# Nanobody recognition of ribosomal protein bS20

The target is small ribosomal subunit protein bS20 from Bacteria candidate phyla.

Target sequence: MPIKDAGKKDVRQNERRQVRNLRKKRELHDLIQDFDNAIKDEKFAEAEQMLPTIQKKLDKASNSFLKRGRAQRKVSRLNKRLNTAKASA

Starting nanobody, numbered sequentially along the chain: QVQLVESGGGLVQAGGSLRLSCAASGSTFSEYDAGWYRQAPGKQRELVAAIDDVGKTEYADSVKGRFTLSRDNAKNTVYLQMNSLKPEDTAVYYCNVGDYLDYWGQGTQVTVSS

A model of the two together, with the target as the first chain:
Amino acid sequence: MPIKDAGKKDVRQNERRQVRNLRKKRELHDLIQDFDNAIKDEKFAEAEQMLPTIQKKLDKASNSFLKRGRAQRKVSRLNKRLNTAKASA
Amino acid sequence: QVQLVESGGGLVQAGGSLRLSCAASGSTFSEYDAGWYRQAPGKQRELVAAIDDVGKTEYADSVKGRFTLSRDNAKNTVYLQMNSLKPEDTAVYYCNVGDYLDYWGQGTQVTVSS
Repeated sequence: MPIKDAGKKDVRQNERRQVRNLRKKRELHDLIQDFDNAIKDEKFAEAEQMLPTIQKKLDKASNSFLKRGRAQRKVSRLNKRLNTAKASA
Repeated sequence: QVQLVESGGGLVQAGGSLRLSCAASGSTFSEYDAGWYRQAPGKQRELVAAIDDVGKTEYADSVKGRFTLSRDNAKNTVYLQMNSLKPEDTAVYYCNVGDYLDYWGQGTQVTVSS
């Protein structure tokens, strides 16, 4: 059968996507954890400097393993978390 | 890292009810999808019910009208109310929460006798 068999192609593509996605999921998790830790330690300038990178990675994730609406909500929530913490400090 | 504590499983007669609970640790529970999967012996794990971070719910066709999923973000807990239980609902039920990394409970047995 040609290599265009949809069943075989889907399995191989799914496996490669899962490996790439897991690596990117861990990277994103670690960055957001660093952001939250910076907020917890009241290092607001450091947290603010992380946002462009986190937003870029969330935007890329929305093309891969994360629905776009969810990625947008996550960005909005991270900004709100920082702003609320700064106002309470 | 998120820790999950499941409860509410057990043995029940057909037509009966059970309420499963899953309590999650951590401060970001309200941002997660949460839900329940089940796995019967010899079968693949299947989605039972899920609720997203904005409250939108999804149910497997086999449980619609009988099961109700809800979340209490103040208690970091998701609930599955299971009514009109059938023997085919017998399975290990797993809590699942997360947004891009999945966290799973250890599972709770639900057995429905005829």

All structures here are computed, as is every judgement that a substitution strengthens, weakens or maintains binding; nothing is measured.

Variant 1. Y100->F removes a hydroxyl from CDR3 of the starting nanobody, which has no reliable docking pose from which to read contacts. The variant ranks higher and becomes the template, the design on which further substitutions are made. F100 nestles among target residues K25, L28, H29, I32, L58, F65, L66 and K74. Much of this site is hydrophobic, so it probably suits a plain phenyl ring better than one with a polar tip that is costly to bury.

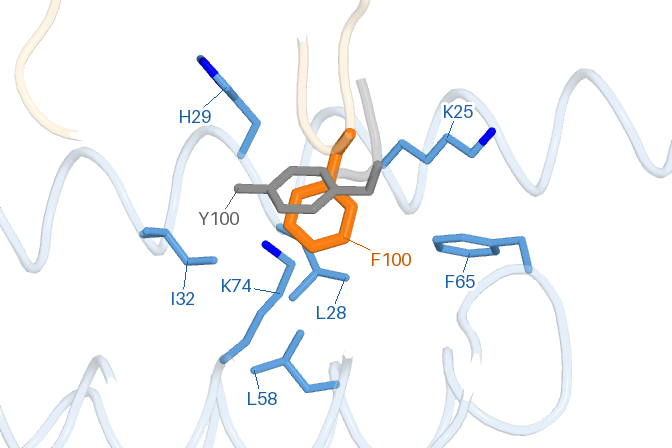
Y100->F with the old side chain in gray, the new one in orange and target residues, including L28, I32, L58 and F65, in blue. Only one of the repeated predictions is pictured each time, with dashes for its possible hydrogen bonds; only those that persist from model to model count as bonds in the text.

Variant 2. T28->V in CDR1, D53->L in CDR2 and G98->L in CDR3 are made together. In the template, T28 grazes target R81, D53 forms salt bridges with target R73 and R77, and G98 just reaches target R70. The variant ranks far lower and is set aside. It has no dependable pose. Losing the carboxylate between two arginines is a plausible cause, although the three effects cannot be separated.

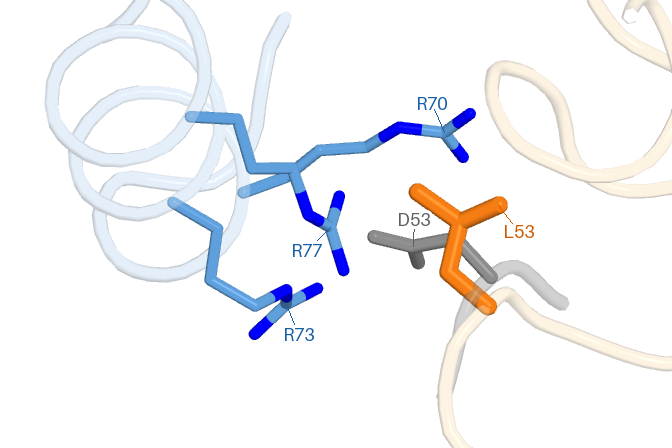
D53->L overlaid on the template's pose, with target R70, R73 and R77.

Variant 3. T28->F alone replaces the small CDR1 residue that brushes target R81. The modelled interface improves, and this variant becomes the template. F28 lies against R81, and binder L101 gains contact with target K25, while F100 loses target H29 and F65. A broad ring can cover more of an arginine side chain than threonine can, which may explain the gain.

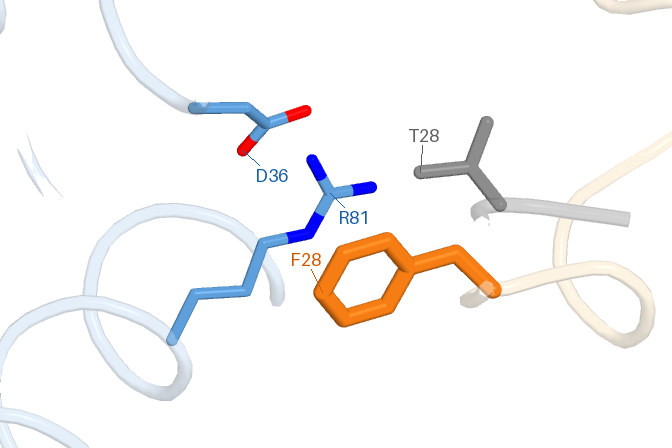
T28->F beside target D36 and R81.

Variant 4. L101->Y changes the CDR3 leucine that rests against target K25, R26 and H29. The result is expected to be a weaker binder, so leucine stays. Y101 makes no lasting contact with the target. The long, rigid ring apparently cannot settle where a compact aliphatic side chain fits.

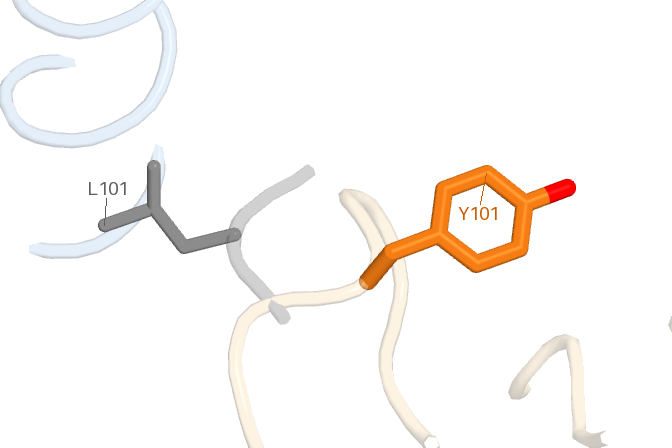
L101->Y with the old binder overlaid on the new pose and no target residue close enough to draw.

Variant 5. F28->Q, D53->T and L101->Q put neutral polar groups at three contact points. F28 covers target R81, D53 touches target R70 and pairs with R73 and R77, and L101 meets target K25, R26 and H29. The modelled interaction gets much weaker, and the template is kept. No reliable pose emerges. Giving up two nonpolar contacts and a charge at once may be too much, but the share of each is unknown.

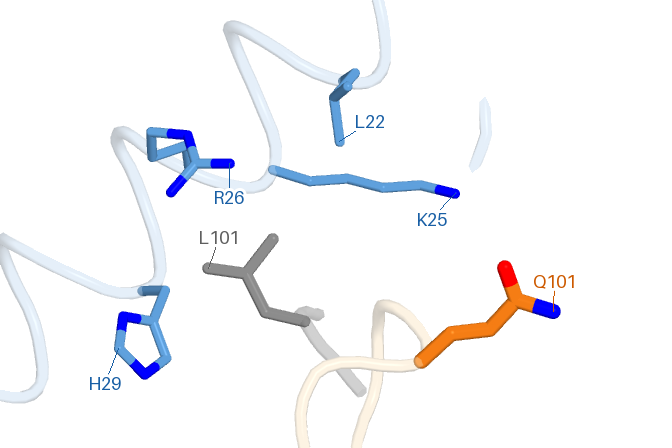
L101->Q overlaid on the template's pose, with target L22, K25, R26 and H29.

Variant 6. F28->W enlarges the CDR1 ring that lies on target R81. The ranking is essentially unchanged, and phenylalanine is retained. W28 keeps the R81 contact, and binder D53 adds a hydrogen bond involving the backbone with target R77. One ring seems to supply most of the useful surface here.

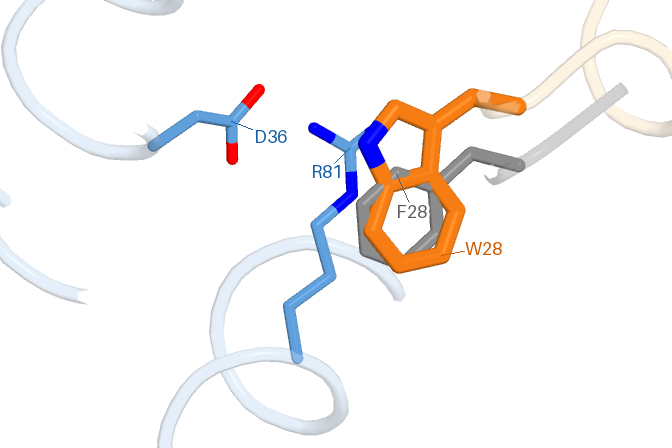
F28->W beside target D36 and R81.

Variant 7. Y32->K introduces a positive charge in CDR1, where the tyrosine only skims target R70. This variant is expected to be a stronger binder and takes over as the template. K32 also has only marginal contact with R70, and binder L101 loses target K25. The contacts do not explain the gain, and charge complementarity would not suggest a lysine near an arginine.

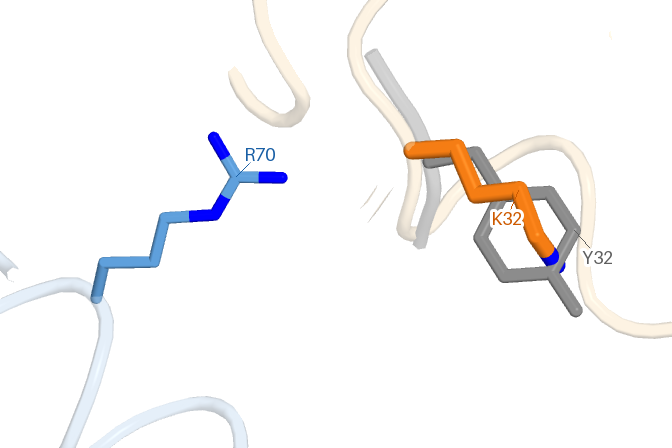
Y32->K near target R70.

Variant 8. V54->Y places an aromatic ring at the CDR2 position that leans on target R73. The modelled interface deteriorates, and valine remains. Y54 still touches R73, binder L101 regains target K25, and binder K56 is no longer close to the like charge of target K67. None of this accounts for the decline, though the ring may be awkward to accommodate.

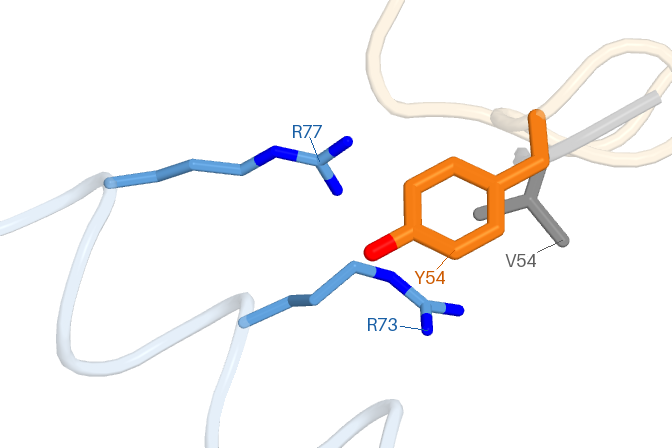
V54->Y beside target R73 and R77.

Variant 9. V54->Q offers a flexible amide in place of the same valine contact with target R73. The modelled interaction stays about as strong, leaving the template as it is. Q54 rests on R73 and also forms a hydrogen bond with it. The new bond may do little more than replace bonds that both groups would otherwise make with water.

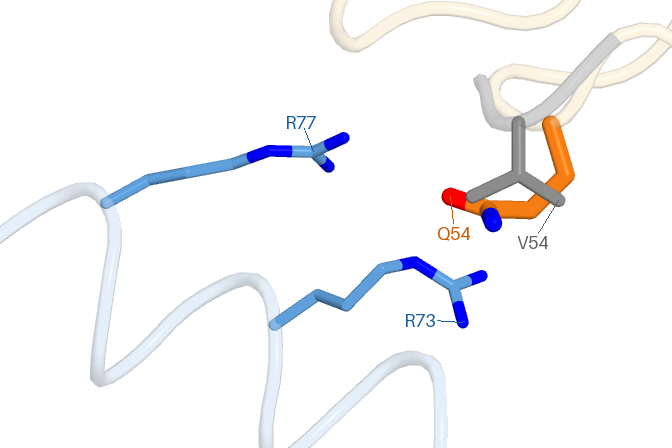
V54->Q beside target R73 and R77.

Variant 10. Y103->K replaces the CDR3 tyrosine that forms a hydrogen bond with target H29. The variant is expected to be a much weaker binder and is dropped. K103 finds no steady partner, and renewed contact between binder L101 and target K25 does not compensate. The lost hydrogen bond probably matters, as may the added positive charge near a basic stretch of helix.

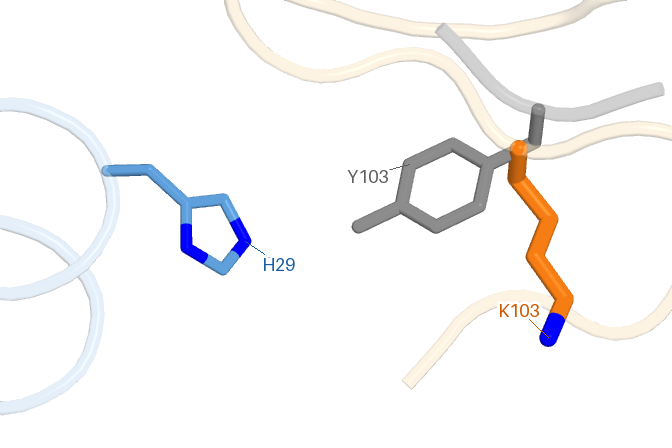
Y103->K near target H29.

Variant 11. E58->N neutralizes a CDR2 residue of the binder that has no persistent target contact. It ranks about level with the template, which is retained. N58 likewise stays clear of the target. Even with such a basic partner, an acidic group outside the interface appears to contribute little.

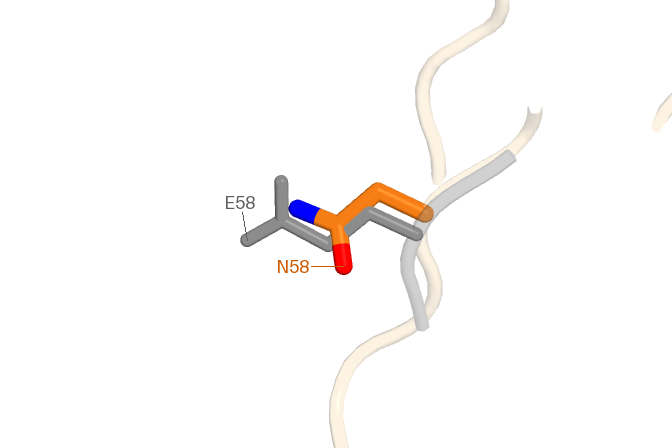
E58->N, with no target residue close enough to draw.

Variant 12. F28->G removes the CDR1 side chain that covers target R81. The modelled interface deteriorates sharply, so F28 stays. G28 has no stable contact, and the binder also loses the salt bridge from E31 to target K74 and the hydrogen bond from Y103 to target H29, although F100 regains H29. These wider changes suggest that the ring helps seat the nanobody, or that glycine loosens the loop.

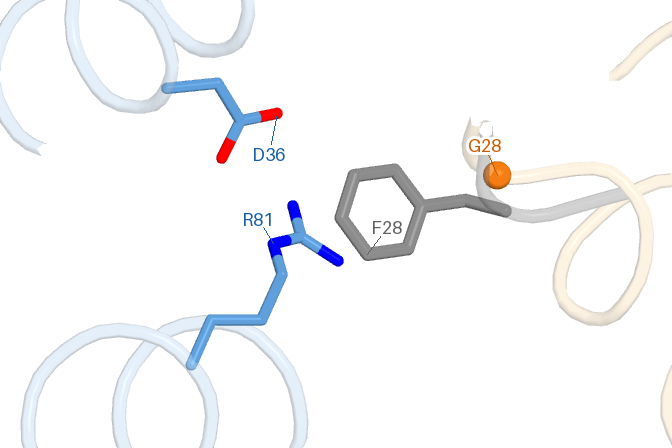
F28->G near target D36 and R81.

Variant 13. G98->Q adds a side chain to CDR3 where glycine lightly touches target R70. The modelled interaction holds roughly steady, and the substitution is not carried forward. Q98 comes only into slight contact with R70, while binder F100 gains target H29 and binder E31 loses its salt bridge with target K74. There seems to be room for a side chain here but little reward for this one.

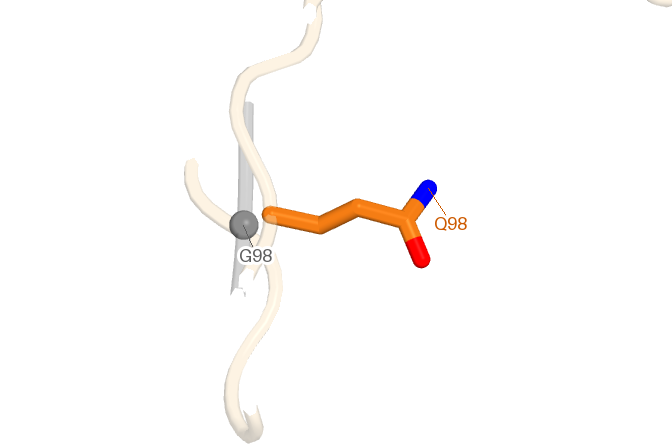
G98->Q, with no target residue close enough to draw.

Variant 14. D53->E lengthens the CDR2 side chain that forms salt bridges with target R73 and R77, while keeping its charge. The variant ranks lower, and aspartate is kept. E53 preserves both salt bridges and also touches and pairs with target R70, so the contacts alone would suggest a gain. The shorter aspartate may hold its charge in a better geometry, with less flexibility to lose on binding.

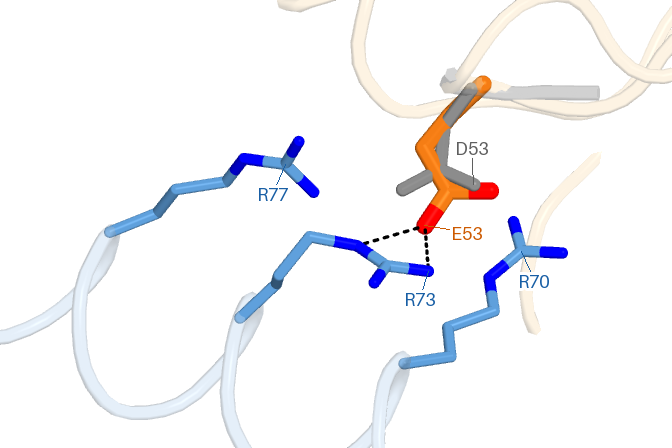
D53->E among target R70, R73 and R77.

Variant 15. K32->M, D53->N and L101->A alter all three binding loops. K32 is at the fringe of target R70, D53 pairs with target R73 and R77, and L101 lies against target R26 and H29. The modelled interaction weakens greatly, and the template stands. The variant cannot be placed reliably on the target. Asparagine resembles aspartate in shape but lacks its charge, which makes it a suspect, though either accompanying substitution could contribute.

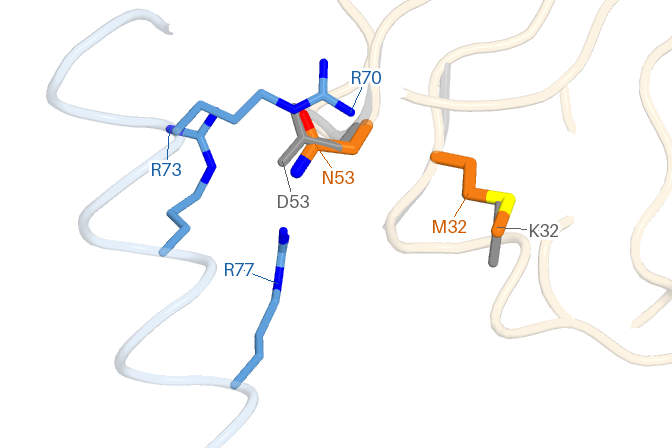
D53->N and K32->M overlaid on the template's pose, with target R70, R73 and R77.

Variant 16. E58->N in CDR2 is combined with D99->E and L101->I in CDR3. E58 has no regular target partner, D99 forms a salt bridge with target K74, and L101 touches target R26 and H29. The modelled interface improves, and all three substitutions enter the template. E99 keeps the salt bridge and now also lies against K74, I101 retains the R26 and H29 contacts, and N58 remains out of contact. Since E58->N alone made little difference, the gain probably comes from CDR3, but neither substitution there can be credited individually.

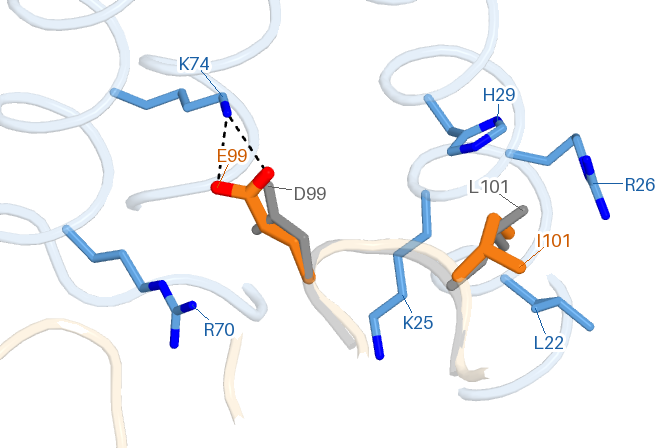
L101->I and D99->E with target residues including R26, H29, R70 and K74.

Variant 16 is the best design overall and is predicted to bind far more strongly than the starting nanobody, with a confidently modelled interface. It carries T28->F, Y32->K, E58->N, D99->E, Y100->F and L101->I.

Final sequence: QVQLVESGGGLVQAGGSLRLSCAASGSFFSEKDAGWYRQAPGKQRELVAAIDDVGKTNYADSVKGRFTLSRDNAKNTVYLQMNSLKPEDTAVYYCNVGEFIDYWGQGTQVTVSS

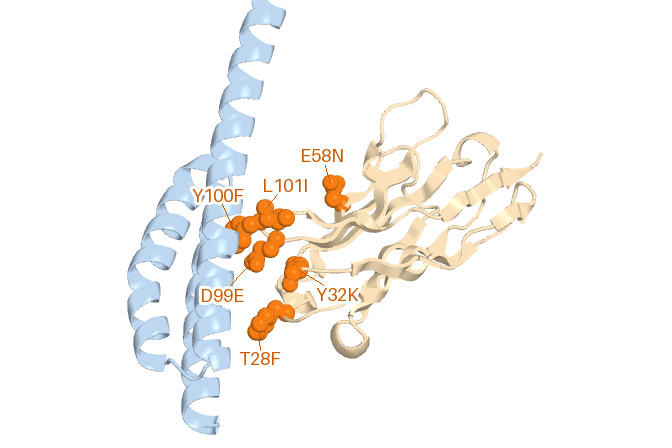
The final complex, with the target in pale blue, the binder in pale orange and side chains that differ from the start as orange spheres.

The predictions favor a binder that combines a hydrophobic anchor with well-placed acidic groups. The anchor is F100, which in the final model sits among target K25, L28, I32, L58 and L66. Nearby, binder position 101 suits leucine or isoleucine against target R26 and H29, and Y103 supplies a hydrogen bond to H29. Binder position 28 favors an aromatic ring, phenylalanine or tryptophan, against target R81.

The acidic groups meet the target's basic helix. Binder D53 pairs with R70, R73 and R77, E31 with K74 and R81, D33 with R70, and E99 with K74, although E31 and D33 were never varied. Binder position 54 accepts valine or glutamine against target R73, positions 58 and 98 show some tolerance, and lysine at 32 is preferred to tyrosine for reasons that remain unclear.

The predictions argue against tyrosine at binder positions 54, 100 and 101, glycine at 28, lysine at 103 and glutamate at 53. Every variant that removes the charge at 53 also loses a reliable pose, though always alongside other substitutions, so aspartate is the favored choice there.